Interviewer: The target is the condensin complex subunit 1 C-terminal domain-containing protein from Bilateria, or possibly one domain of it: METWMDGVPLEGKESVCKAEVVPIFVQLLEDEDAEVRANAAGALMFTTITTQGKYAALHSGAIPKLLALVKDSHSKVRLNCIKALTTLSETPEGRKVLLPDVNLIQECLSDSNEAVSRAAAIAVQVIQWKP

The starting binder has 77 residues: SLARELVRIAKKFFKGGKSSESRLLALAIAFFMVFASTYGDDDDGEKFLRRIAKIFETATSIEDAMSRLKELFSELR

Structure prediction before any mutation:
């Protein structure tokens, strides 16, 4: 039995994990392969559920790269990117960055994929929300 | 720490990512680390991360590691 694994503490796993791996997700948004882009956007959508994940993604420059993909040719990429932008807009910092470009999300209201169109409607509401 | 060792492994496959499979492997490792840290309890999350680490410790090739991670992923479905 490998004893080092039994004695290795998990302290700091949440902060180190997100700070170190979120940049990988963000870089993979620019991948040439649509499956990689869709999965990277999905990973960001999941990671940004938590406050720590939201700020890790914001600090890694996720918003401009996610915005570039809301018109991607693959509907799964578009959907996951819009959902990730929605979770990021739950922060004041995310809304501040996204609000100037909300028109790009508004254009997705007419997306041919109904899931994308519905996600865009929710995203616009969250981006424009005023506490 | 175990989390830092897995980050190091994920970055290795990302930097060596000449193929989409290698990049998907790096993404899978990183995603499951976030998953375990977000939703796993102390024991379940730690057991999951140890299973990933064990695969990389014992895998004979990238192809072998991918196959065993795909099996692990299917168990989580």
């Amino acid at each position: 039995m490998e004893t080092w694994m039994d004695g290795v503490p998990l302290e700091g796993k949440e902060s180190v994990c997100k700070a170190e791996v979120v940049p990988i997700f963000v870089q993979l948004l620019e991948d040439e392969d649509a499956e990689v882009r869709a999965n990277a956007a999905g990973a960001l959508m999941f990671t940004t559920i938590t406050t720590q994940g939201k700020y890790a993604a914001l600090h890694s420059g996720a918003i401009p790269k996610l915005l570039a993909l809301v018109k991607d040719s693959h509907s799964k990429v578009r959907l996951n990117c819009i959902k990730a932008l929605t979770t990021l807009s739950e922060t004041p910092e995310g809304r501040k960055v996204l609000l100037p470009d909300v028109n790009l999300i508004q254009e997705c209201l007419s997306d041919s994929n109904e899931a994308v169109s519905r996600a865009a409607a929710i995203a616009v509401q969250v981006i424009q929300w005023k506490p | 720490s175990l989390a830092r060792e897995l980050v190091r492994i994920a970055k290795k496959f990302f930097k060596g990512g000449k193929s989409s499979e290698s990049r998907l492997l790096a993404l899978a490792i990183a995603f499951f680390m976030v998953f375990a840290s977000t939703y796993g309890d102390d024991d379940d999350g730690e057991k999951f991360l140890r299973r990933i680490a064990k695969i990389f410790e014992t895998a004979t090739s990238i192809e072998d590691a991918m196959s065993r991670l795909k099996e692990l992923f299917s168990e989580l479905r």

Where do they meet?

Designer: Binder helix 2 covers a hydrophobic patch including target F25, L28, A43 and F46, with charged residues around the rim. Helix 1 lies alongside. All structures and outcomes here are computed, with no experiment behind them.

Interviewer: Binder E46, in helix 3, has no lasting target contact. Would E46R hurt the predicted grip?

Designer: Yes, it should weaken binding, and no reliable pose emerges. The contacts don't explain why.

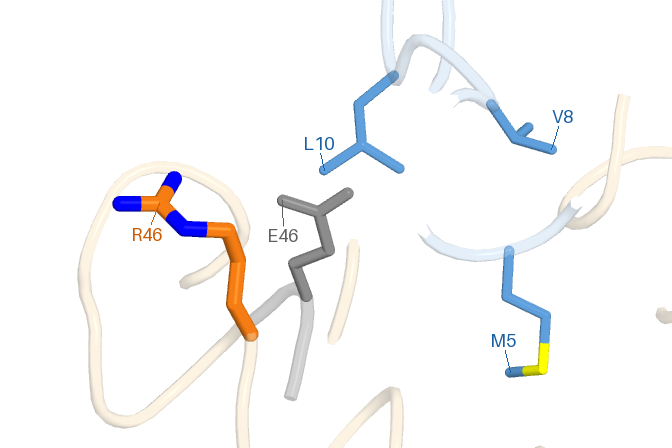
E46R near target M5, V8 and L10, with old side chains gray, new ones orange and target residues blue. Here and below, any dashes link polar atoms that lie close in one sampled model; some don't hold up in repeat predictions, and the text doesn't count them.

Interviewer: Binder E57, in the same helix, also lacks a partner. Should E57R bind worse than the incumbent, our best design so far?

Designer: No, about the same is predicted. Arginine finds no partner either, so we keep the starting design.

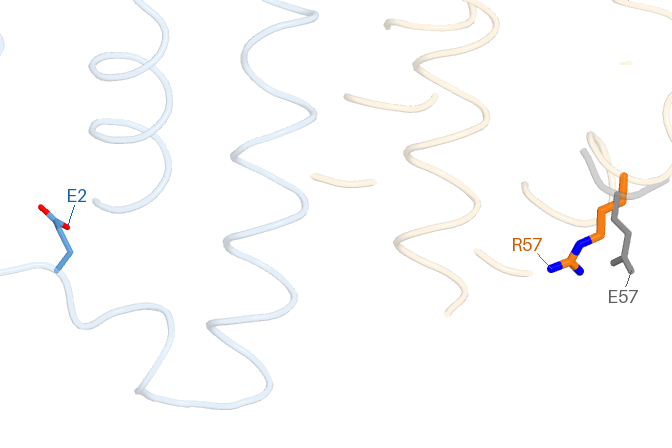
E57R near target E2.

Interviewer: In helix 2, binder S20 hydrogen-bonds to target D33, and F31 rests on target A43 and F46. Tell me if S20N+F31Y compromises modelled binding.

Designer: It does, leaving the pose uncertain. Asparagine may fit D33 poorly, or tyrosine's hydroxyl may be unwelcome in a greasy patch.

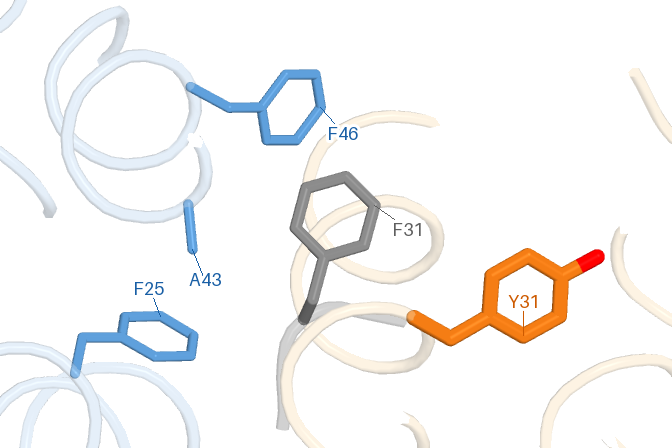
F31Y amid target F25, A43 and F46.

Interviewer: S20A+Y39H changes that serine and a binder loop tyrosine lying against target F46. Is the predicted effect enhancing, neutral or detrimental?

Designer: Detrimental, with no dependable pose. Alanine cannot make serine's hydrogen bond, and histidine offers less hydrophobic surface. Either could be responsible.

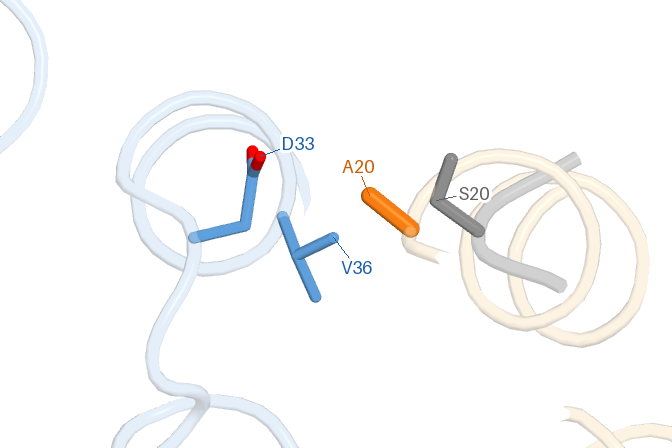
S20A beside target D33 and V36.

Interviewer: Binder F14, in helix 1, touches target I24, Q27 and L28, while F35, in helix 2, touches target F46. Would you expect F14H+F35Y+E46R to loosen the hold?

Designer: No, it should tighten, and this mutant becomes the incumbent. Both new rings keep the old partners, and R46 has none. The pose shifts, bringing binder F31 against target F25 and breaking binder K11's salt bridge to target E20. Better seating may explain the gain, but no single substitution earns the credit. Notably, E46R alone fares worse.

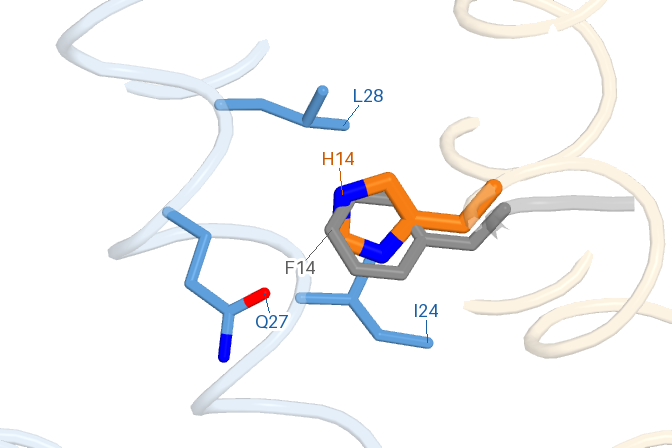
F14H against target I24, Q27 and L28.

Interviewer: In helix 2, A28 has no regular partner, A30 meets target V21 and F25, and T38 grazes target E14, K18, F46 and T50. Would A28N+A30L+T38D hurt the grip?

Designer: No, predicted binding holds steady, so the incumbent stays. L30 adds target I24, D38 pairs with target K18 and touches T50, and N28 stays free. But the pose moves, and binder L27 and F31 leave target F25. Gains and losses may cancel.

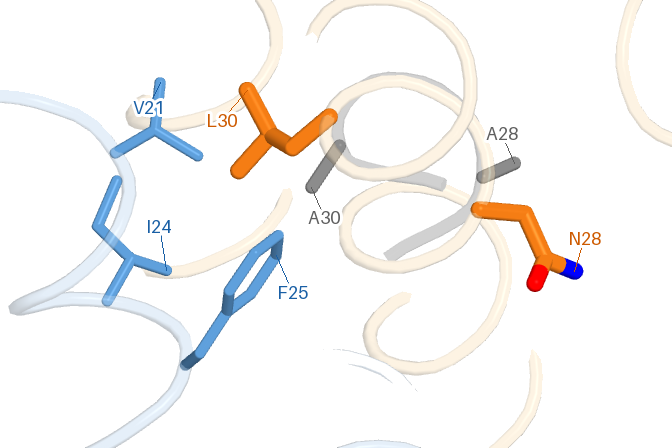
A30L and A28N with target V21, I24 and F25.

Interviewer: Binder Y35 sits on target F46, and nearby S37 brushes target E14 and K18. Should Y35F+S37H bind worse than the incumbent?

Designer: Yes, far worse in the prediction, with no trustworthy pose. Histidine may crowd the rim, or tyrosine's hydroxyl may matter, although the starting design docks without it.

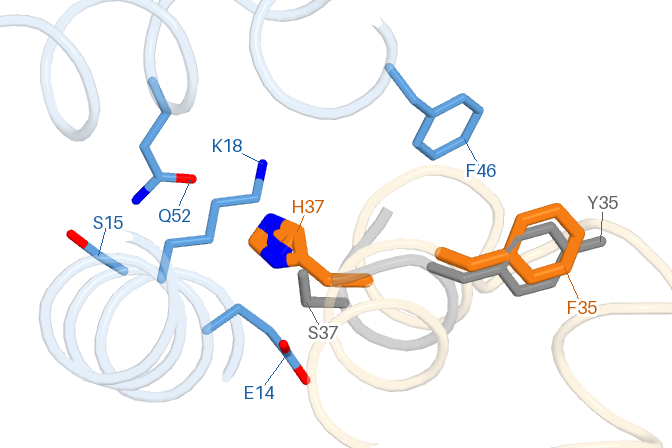
S37H and Y35F near target E14, S15, K18, F46 and Q52.

Interviewer: Binder T38 still only skims the target around K18, and D42, in helix 3, has no stable contact. Does T38D+D42P compromise binding?

Designer: It doesn't; predicted binding strengthens, and both substitutions carry forward. D38 forms a salt bridge with target K18, while P42 stays off the interface. The charge pair plausibly helps, though proline might also steady the start of its helix.

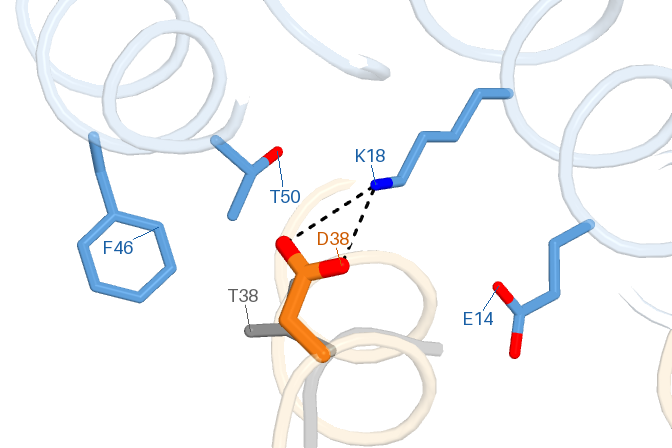
T38D among target E14, K18, F46 and T50.

Interviewer: R77, the binder's last residue, has no persistent target contact. How would you classify the predicted effect of R77Q?

Designer: Enhancing, so we adopt it. Glutamine makes no lasting contact either, leaving the gain unexplained.

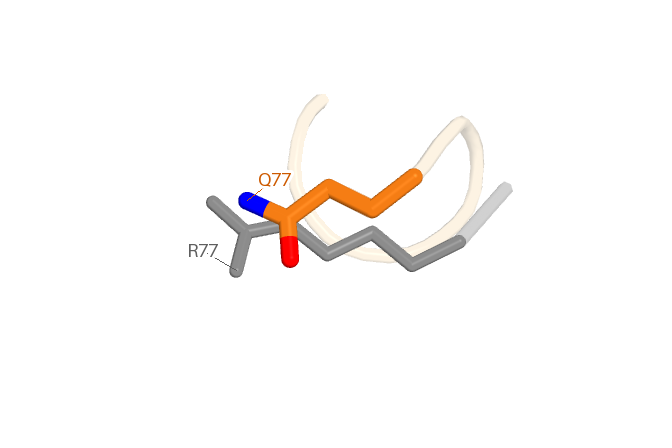
R77Q, with no target residue close enough to show.

Interviewer: Binder D38 pairs with target K18. Would you expect D38Q to loosen the hold?

Designer: Yes, the modelled hold loosens greatly, and no convincing pose remains. Glutamine is longer and uncharged, so losing the salt bridge is a likely cause.

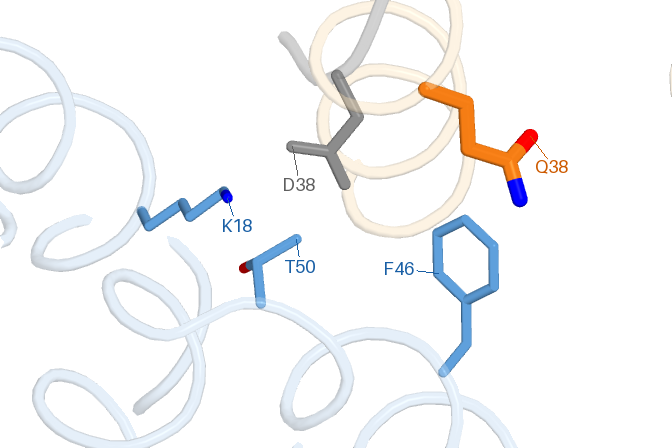
D38Q near target K18, F46 and T50.

Interviewer: Binder V34, in helix 2, nestles against target F25, F46 and T47. S37 skims target E14 and K18, and Y39 now lacks a steady partner. Would V34N+S37L+Y39F hurt the grip?

Designer: Yes, predicted binding falls sharply and the pose is unresolved. A polar amide between aromatic rings is one suspect, and extra bulk at 37 another.

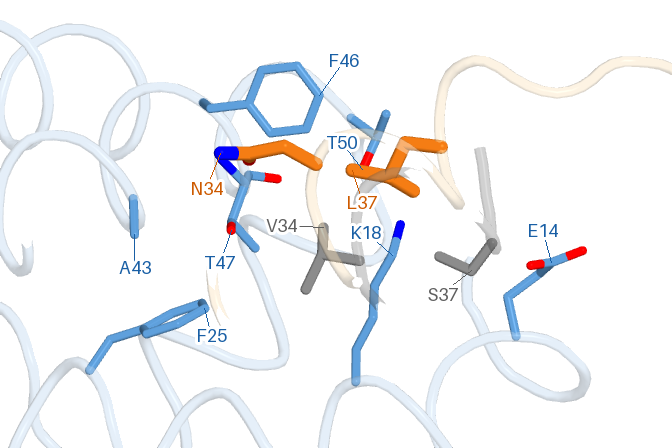
V34N and S37L with target E14, K18, F25, A43, F46, T47 and T50.

Interviewer: Should V34N alone, replacing that same tucked-in valine, bind worse than the incumbent?

Designer: Yes, far worse by prediction, again without a credible pose. This substitution suffices for a large loss, probably because asparagine sheds water without gaining good hydrogen bonds.

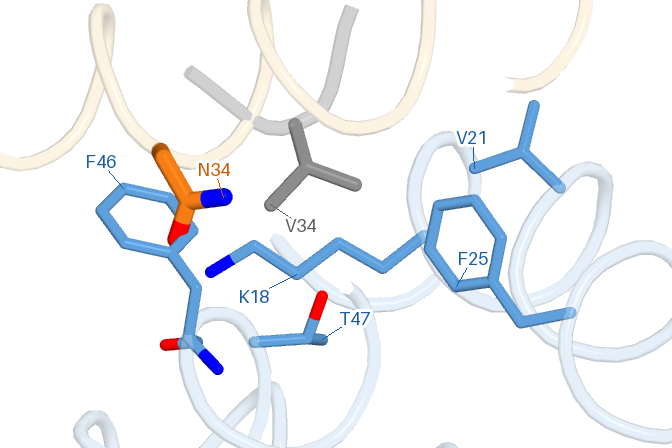
V34N amid target K18, V21, F25, F46 and T47.

Interviewer: Binder K15, in helix 1, has no settled contact, and D38 bridges to target K18. Tell me if K15F+D38E compromises binding.

Designer: Yes, severely, the prediction says. Yet E38 keeps the bridge and touches target F46, while F15 grazes target Q27. The contacts don't account for the loss. Glutamate's length or an exposed phenylalanine might.

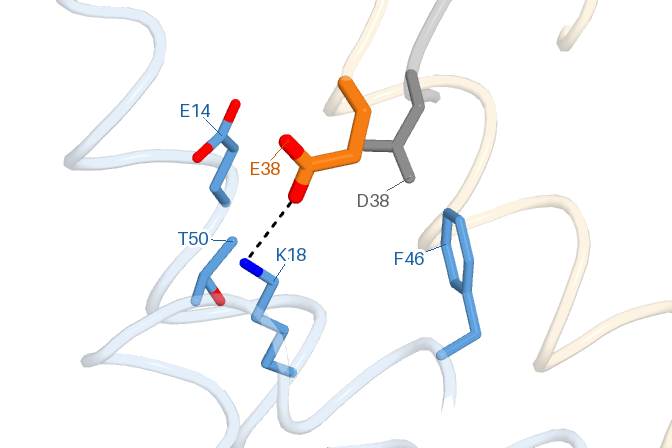
D38E among target E14, K18, F46 and T50.

Interviewer: Binder D43, in helix 3, has no enduring target contact. Is D43G predicted to be enhancing, neutral or detrimental?

Designer: Strongly detrimental. Glycine gains no contact, and the pose shifts. Its flexibility may unsettle the helix and affect the interface indirectly.

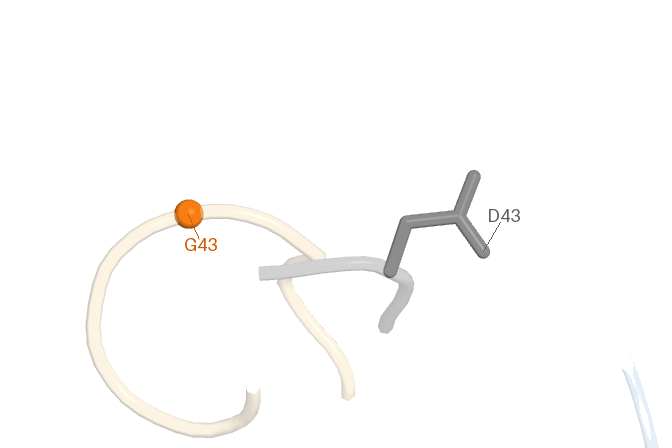
D43G, with no target residue near enough to draw.

Interviewer: Binder F31 lies against target F25, A43 and F46. Would you expect F31H to loosen the hold?

Designer: Yes, a much looser hold is predicted. H31 keeps A43 and F46 but loses F25, and binder H14 trades packing on target Q27 for a hydrogen bond. A smaller, more polar ring probably fills this hydrophobic hollow poorly.

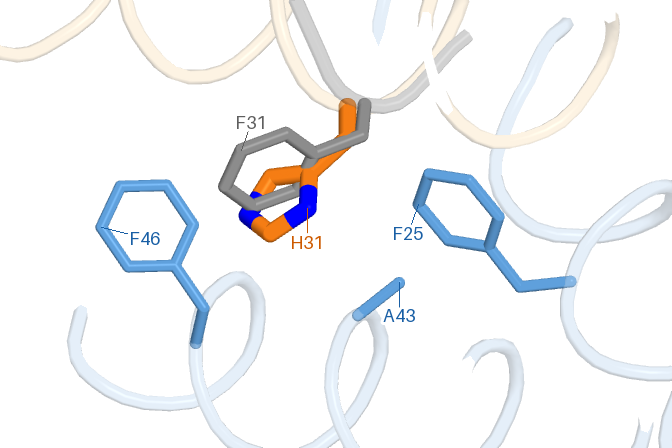
F31H amid target F25, A43 and F46.

Interviewer: Binder A28, in helix 2, holds no steady target contact. Would A28H hurt the grip?

Designer: No, it should improve it, and this mutant takes over. H28 hydrogen-bonds to target N39. As the pose shifts, helix 4 joins in: binder K70 forms a salt bridge with target E35, and F73 meets N39. Binder V7 also reaches target V21. Histidine seems to supply a polar link that alanine cannot, and that asparagine does not make in the earlier combination.

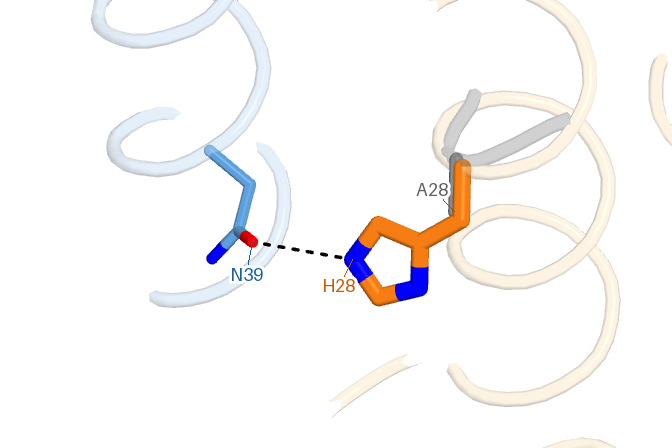
A28H beside target N39.

Interviewer: Which design comes out best overall?

Designer: That one, carrying F14H+A28H+F35Y+T38D+D42P+E46R+R77Q. Its interface is confidently modelled, and it is predicted to bind far better than the start.

Its sequence is: SLARELVRIAKKFHKGGKSSESRLLALHIAFFMVYASDYGDPDDGRKFLRRIAKIFETATSIEDAMSRLKELFSELQ

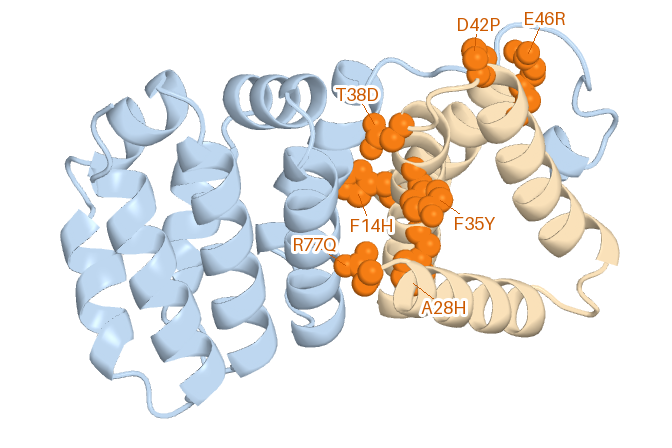
The final complex, with the target pale blue, the binder pale orange and changed side chains as orange spheres.

Interviewer: What does this target want from a binder?

Designer: The predictions favor a hydrophobic face on helix 2. Binder L27, F31 and V34 gather around target F25, and Y35 covers target F46. Single substitutions support phenylalanine at 31 and valine at 34 over the polar alternatives tried.

Around that core they favor matched polar partners: binder D38 for target K18, and H28 for target N39. Binder S20 with target D33, R23 with target D31 and E32, and K11 with target E20 also appear in the final model, though none is tested alone.

Avoid polar residues at binder 31 and 34, glutamine at 38 and glycine at 43. Be wary of replacing S20, enlarging S37 or using glutamate at 38, although those losses come only from combinations.